# A nanobody against a Pedobacter LytTR-type domain

The surface this nanobody covered was made mostly of beta strands, with a few loop residues among them, and mixed hydrophobic side chains with polar and charged ones. It belonged to an HTH LytTR-type domain-containing protein from Pedobacter. The structures and effects described here all came from a prediction model, and no binding was ever measured.

Target sequence: MSNAVCKLKIRDINYLEALGDYVKINVDEQDHTIHSSLKTIEKKLPVDIFLRVHRSFIINISKIDKVEGKTLVINNNLIPVSDAYKADLNKRMNCW

Starting nanobody: EVQLVESGGGLVQAGGSLRLSCVASGITIEDAALAWYRQPPGNERDWVATIAEDLTSYADSVKGRFTVSRDNAKNTLYLQMNSLEPEDTATYYCWDFDNQIWGQGTLVTVSS

In silico complex, binder last:
Amino acid sequence: MSNAVCKLKIRDINYLEALGDYVKINVDEQDHTIHSSLKTIEKKLPVDIFLRVHRSFIINISKIDKVEGKTLVINNNLIPVSDAYKADLNKRMNCW
Amino acid sequence: EVQLVESGGGLVQAGGSLRLSCVASGITIEDAALAWYRQPPGNERDWVATIAEDLTSYADSVKGRFTVSRDNAKNTLYLQMNSLEPEDTATYYCWDFDNQIWGQGTLVTVSS
């Protein structure tokens, strides 16, 4: 498995998803999987571009297509938002 | 104490149909954000479908052929798979985003 995070353009990442011991990195062309954690990766990501919205998800704020209730739509994917993160998400969305 | 148990897998010929079930305990299916994933032999787990609130979404490779739904009375998540292709051969897992748990999986084999 290549070190896909080091080779990807940060702005092309739509979201990152924790799946056990792996993180799936969603981009438009194809997903990449790395052996890591969201906690570790979150510290390396620009906070002005990415936001943790769930224990299983970090999303690229500019890629949000729609917000419905506690669910985000990003690149035809449904991303749940935990109650703990909803206030931060609302603040980031309202800064438009 | 959250548990997910998949069933309904088996051997089916191309063009056929199967319905998979994921029975939940320790959570209420109606309120949960849940997904189906599948792991083809020798490959990584791939996303198939998600249901959250009243919304559903599907991977492009299954769109129009697979339908995810819930039966709240039975606390069960379903995946209806139609027009099956050999490329759909995989172990299918249900996933609970909030509790970060998988079921044990159910094997689907689609033959030519």

Residues are numbered sequentially along each chain, without an antibody numbering scheme. Every replacement was made in the binder, and each candidate was built on the running best and compared with it, beginning with the starting nanobody.

## CDR2 and CDR3 across the strands

The predicted verdict on S57I/F97M was much weaker binding. In CDR2, binder S57 had hydrogen-bonded to the backbone of target N76 and rested on L78. In CDR3, F97 had packed against target F57 and P80 while its backbone bonded to S56. The candidate could not be placed reliably. Isoleucine lacks serine's hydroxyl and is bulkier, but neither replacement could be blamed alone.

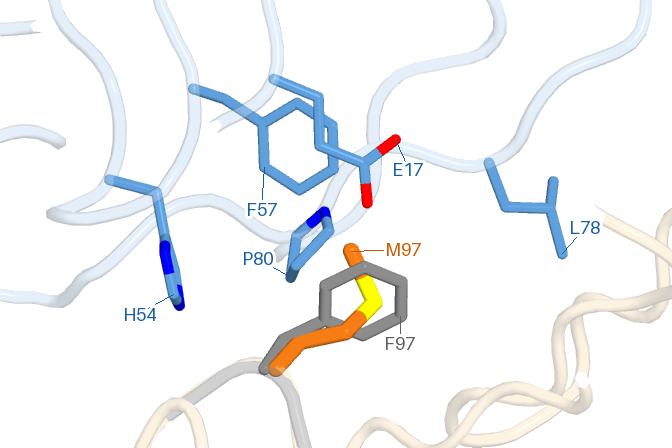
F97M laid onto the earlier pose, with the old side chain in gray, the new one in orange, and target E17, H54, F57, L78 and P80 in blue. Throughout, dashed lines are the polar contacts of just the one model drawn; only those that persist from model to model count as bonds in the text.

The outcome of A52K/F97P for engagement of the target was a large predicted loss. Binder A52, in CDR2, had only grazed target T71 and L78, and no trustworthy complex emerged after the change. Lysine may have put a charge on a largely hydrophobic patch, while proline, which constrains the backbone and has no amide hydrogen, may have disturbed the bond from position 97 to target S56.

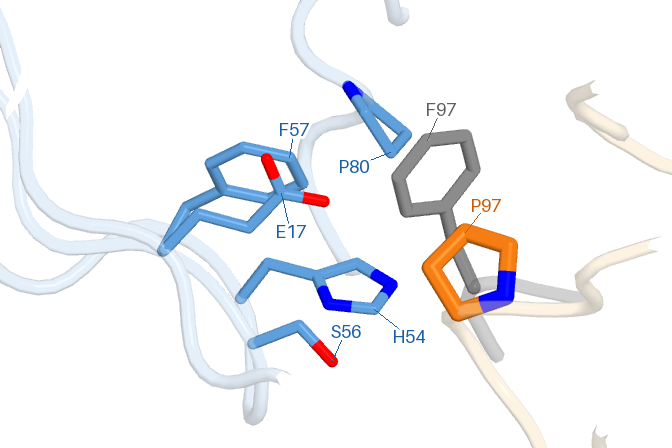
F97P laid onto the earlier pose, beside target E17, H54, S56, F57 and P80.

With A52G/L55W on the binder, predicted binding fell far below the running best. L55, also in CDR2, had lain against target E68, T71 and L78. The new arrangement was uncertain, but tryptophan may have been too large for that spot, and glycine may have loosened the loop.

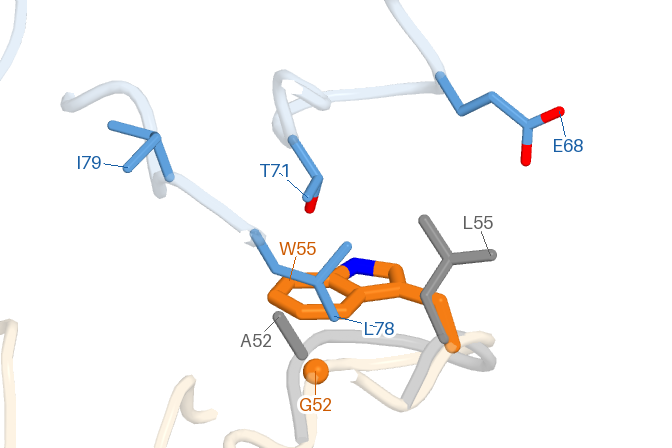
L55W and A52G laid onto the earlier pose, with target E68, T71, L78 and I79.

Carrying F97L/D98E, the binder formed a weaker predicted interaction than the running best. Binder D98 had hydrogen-bonded to target H54, next to the packing of F97 on target F57 and P80. No dependable pose showed what became of these contacts. Glutamate keeps the charge but reaches one carbon farther, which could have spoiled the bond's geometry.

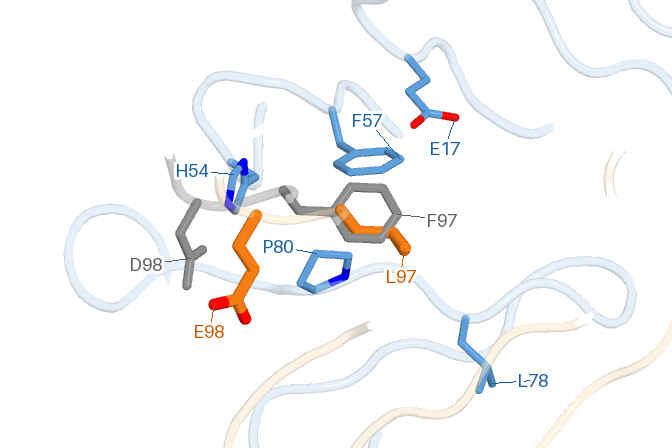
F97L and D98E, with target E17, H54, F57, L78 and P80.

For L55Y/D98T, the verdict was a sharp drop in predicted binding, with no settled position on the target. Tyrosine put a large ring where leucine had met target E68, T71 and L78, and the shorter, branched threonine may have been poorly shaped to reach H54. The starting design remained the running best.

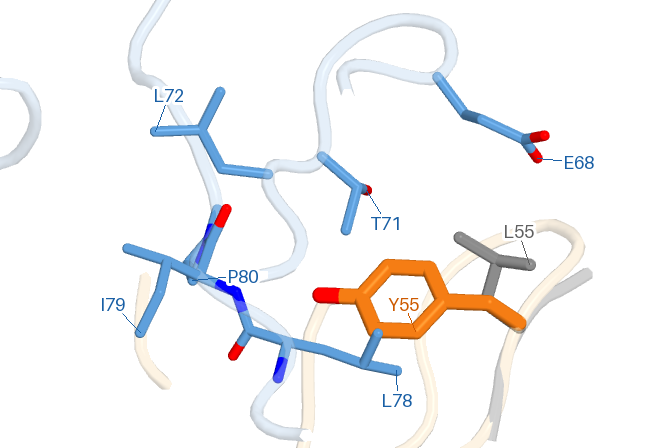
L55Y laid onto the earlier pose, among target E68, T71, L72, L78, I79 and P80.

## Around target L78 and P80

The outcome of A52I/S57A was an improvement in predicted engagement. Where alanine had hardly reached the target, I52 packed on L78, I79 and P80. Binder A57 still rested on L78 but gave up the hydrogen bond to N76. Elsewhere, binder W95 gained packing on target L19, and binder E53 lost its bonds to target T71 and the K70 backbone.

Better cover of the hydrophobic patch plausibly outweighed the lost polar contacts, although the two replacements were not separated. This candidate became the running best.

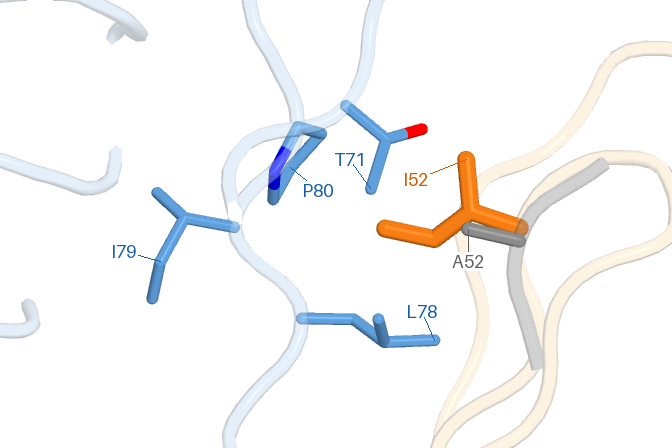
A52I beside target T71, L78, I79 and P80.

T50I/F97I on the binder sent predicted binding well below the new running best. T50, in CDR2, had packed on target L78, and F97 on target F57 and P80. The model found no convincing placement. The loss of threonine's hydroxyl, or a branch close to the backbone at 97, might have been responsible.

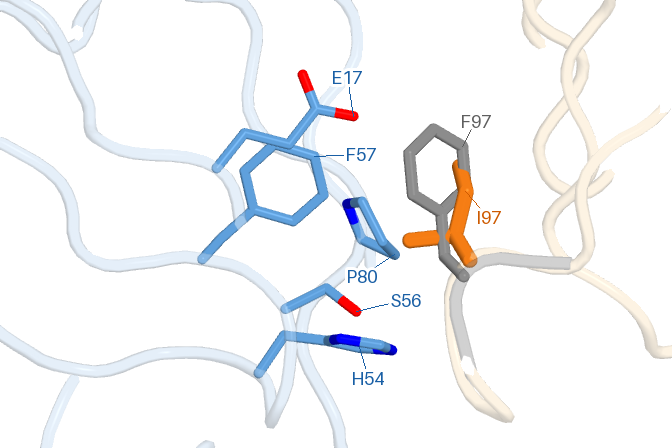
F97I laid onto the earlier pose, with target E17, H54, S56, F57 and P80.

Carrying I29V/T56V, the binder formed a predicted interaction that roughly matched the running best. Position 29, in CDR1, had no lasting target contact with either side chain, and binder position 56 only brushed L78 before and after. Binder I52 picked up packing on target T71. These conservative replacements probably lay too far toward the margin to matter, and they were not kept.

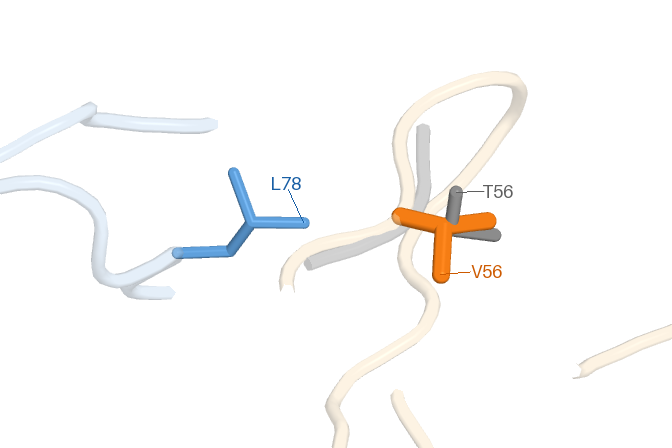
T56V next to target L78.

## CDR3 beside target H54, R55 and S56

The modelled verdict on F97W/Q100R was far poorer binding. Binder Q100, in CDR3, had hydrogen-bonded to target R55 and S56 and packed on R55. With the candidate's pose unresolved, the causes could only be inferred: arginine would bring a positive charge up to R55, and tryptophan might crowd target F57 and P80.

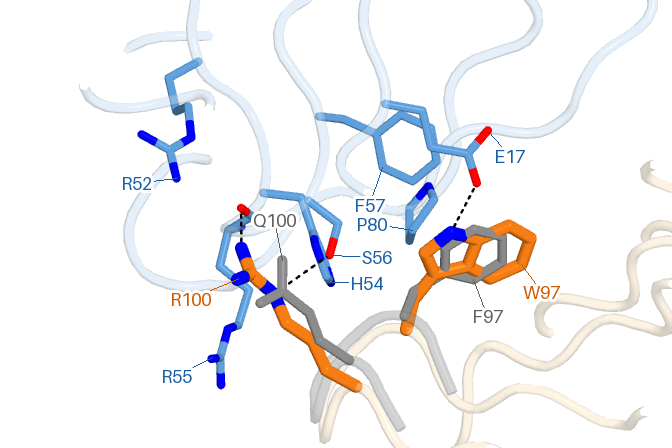
F97W and Q100R, with target E17, R52, H54, R55, S56, F57 and P80.

The outcome of F97M/D98N for engagement was a large predicted improvement, and it became the running best. M97 kept phenylalanine's packing on target F57 and P80 and the backbone bond to S56. N98 kept aspartate's hydrogen bond to H54 and its backbone bond to R55. Binder I52 lost its packing on target I79.

The contacts therefore did not explain the gain. Flexible methionine may have fitted more comfortably, or asparagine may have held the same geometry without the cost of burying a charge. F97M had fared badly alongside S57I in the starting design, so its effect apparently depended on its company, or was masked by it.

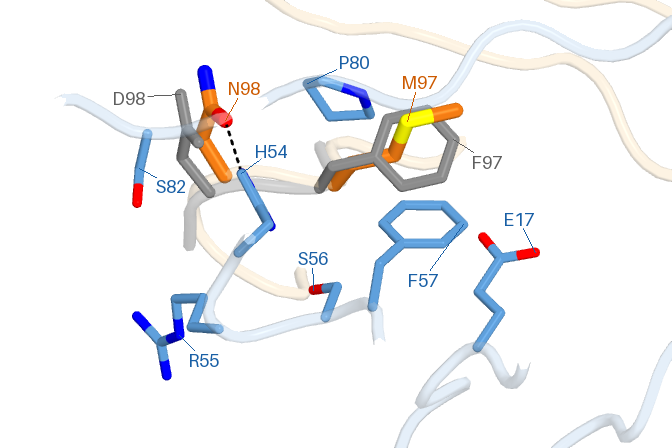
F97M and D98N, with target E17, H54, R55, S56, F57, P80 and S82.

## The hydrophobic patches and their polar borders

With I52H/W95M on the binder, predicted binding was far down on the running best. I52 had packed on target L78 and P80, while W95, in CDR3, had hydrogen-bonded to target E17 and covered L19. No clear binding mode survived. Histidine is a more polar partner for that hydrophobic patch, and methionine has no counterpart to tryptophan's ring NH, so either could have hurt.

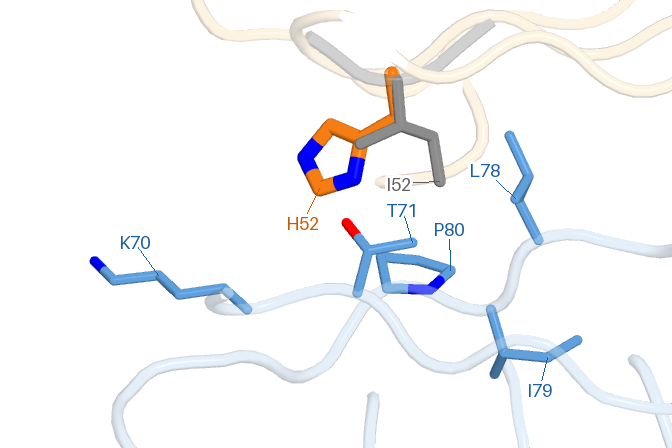
I52H laid onto the earlier pose, with target K70, T71, L78, I79 and P80.

Carrying A57L/N98S, the binder formed a much weaker predicted interaction and sat in a different pose. Binder position 57 left target L78 for I41 and K44. Position 98 lost its bonds to H54 and R55 and merely skimmed target C6 and L8. Like isoleucine earlier, leucine may have been too bulky at 57 for the original site, though the shorter serine at 98 could also have contributed.

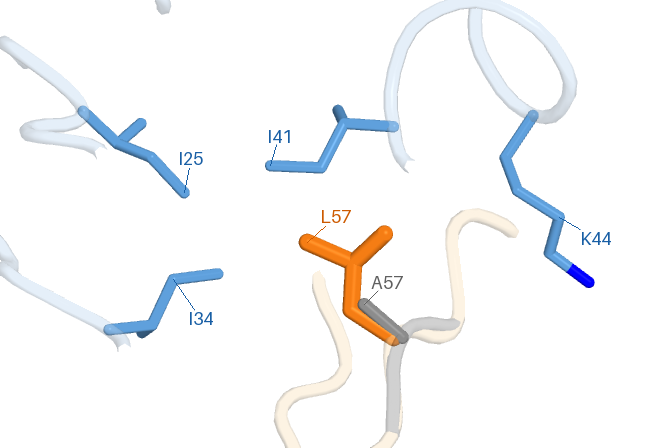
A57L with the old binder laid onto the new pose, beside target I25, I34, I41 and K44.

For T50F/N98W, the predicted verdict was much worse binding. In the running best, binder T50 had bonded to target N77 as well as packing on L78, and N98 had bonded to H54 and R55. Large rings in place of these small polar side chains probably clashed, though the pose was too uncertain to show it.

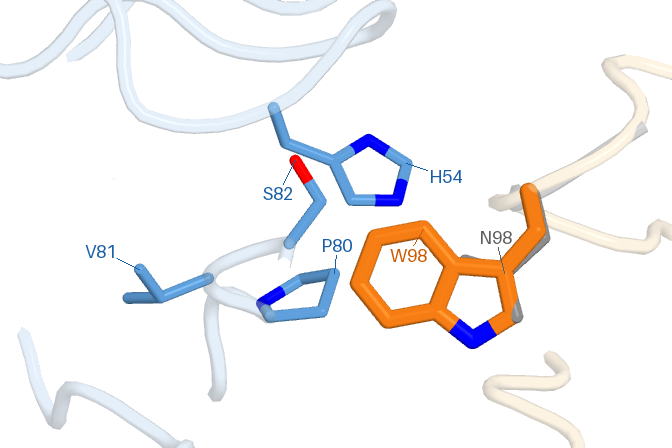
N98W laid onto the earlier pose, with target H54, P80, V81 and S82.

The outcome of I52A/N98S was a large loss in predicted engagement. Binder A52 still packed on target L78 but no longer reached P80. S98 kept a bond to H54, but positions 98 and 100 lost their backbone-mediated bonds with target R55. New bonds from binder E53 to target T71 and from the binder Y58 backbone to target N76 did not compensate. Shrinking both side chains seemed to loosen the hold on P80 and R55 together.

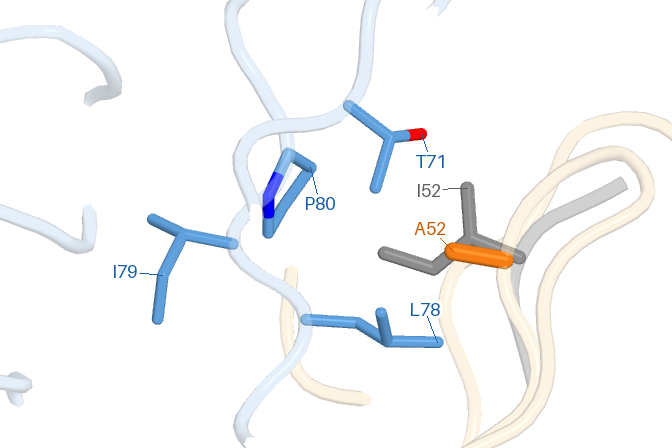
I52A beside target T71, L78, I79 and P80.

I52A/T56P on the binder also left predicted binding far below the running best, this time without a credible pose. Alanine again removed the bulk that had spanned target L78 and P80. Binder T56 had scarcely met L78 and had tolerated valine, so any harm from proline more likely came through the shape of CDR2.

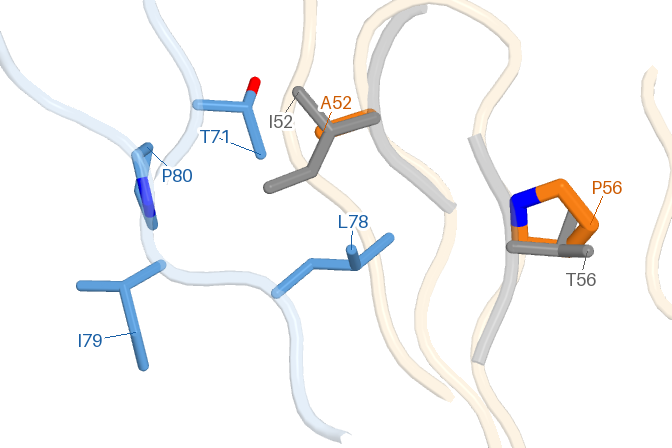
I52A and T56P laid onto the earlier pose, with target T71, L78, I79 and P80.

Carrying I52T/A57L, the binder formed a far weaker predicted interaction, and its placement was unreliable. Threonine is branched like isoleucine but smaller and polar, so it probably covered target L78 and P80 less well. Leucine again added bulk where binder A57 had rested on L78.

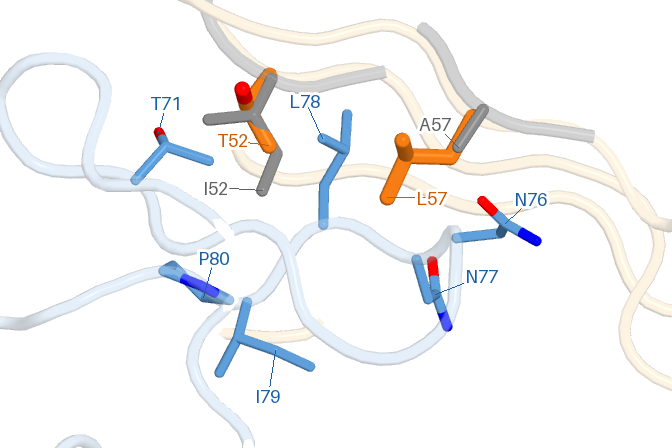
A57L and I52T laid onto the earlier pose, with target T71, N76, N77, L78, I79 and P80.

The verdict on L55Y/Q100E was a steep decline in predicted binding, with no well-defined complex. Tyrosine again replaced the leucine lying on target E68, T71 and L78. Glutamate might have seemed a natural partner for target R55, but it cannot donate hydrogen bonds as glutamine does, including to the R55 backbone. The damage could not be divided between the two.

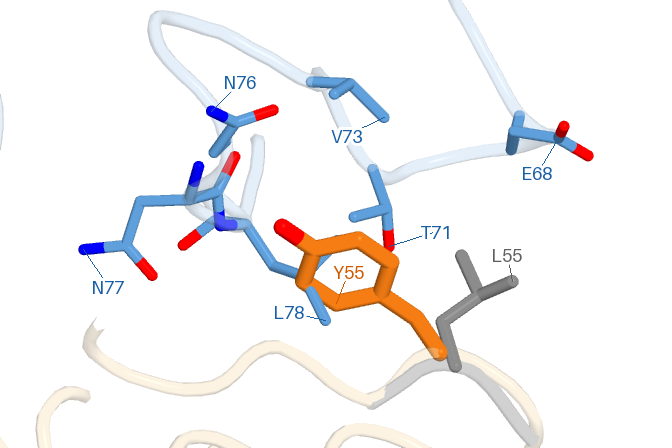
L55Y laid onto the earlier pose, with target E68, T71, V73, N76, N77 and L78.

## The interface as a whole

The best design overall carried A52I/S57A/F97M/D98N. It was predicted to bind far better than the start, although its modelled interface was only moderately confident.

Final nanobody: EVQLVESGGGLVQAGGSLRLSCVASGITIEDAALAWYRQPPGNERDWVATIIEDLTAYADSVKGRFTVSRDNAKNTLYLQMNSLEPEDTATYYCWDMNNQIWGQGTLVTVSS

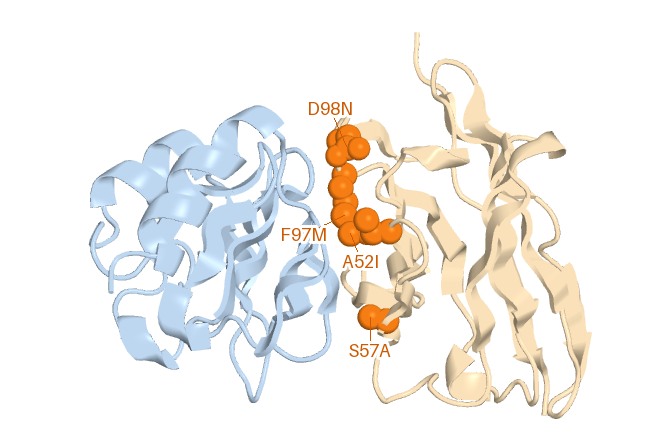
The whole final complex, with the target in pale blue, the binder in pale orange and the side chains that differ from the start as orange spheres.

Because replacements always came in pairs, the preferences at single positions remained inferences. Over target L78 and P80, the predictions favored a branched hydrophobic isoleucine at binder position 52, supported by leucine at 55, a small alanine at 57 and threonine at 50, which also bonded to target N77. Against target F57 and P80, they favored methionine at 97 together with asparagine at 98, bonded to H54 and R55. Glutamine at 100 served target R55 and S56, while binder Y37, W95 and W102 covered target L19, with Y37 and W95 also bonding to E17.

The predictions disfavored candidates with large rings at binder positions 50, 55 or 98, bulky side chains at 57, smaller or polar ones at 52, a charge at 100, or proline at 56 or 97. Overall, they favored closely fitted hydrophobic cover of the target's strands, bordered by neutral hydrogen-bonding side chains of the right length.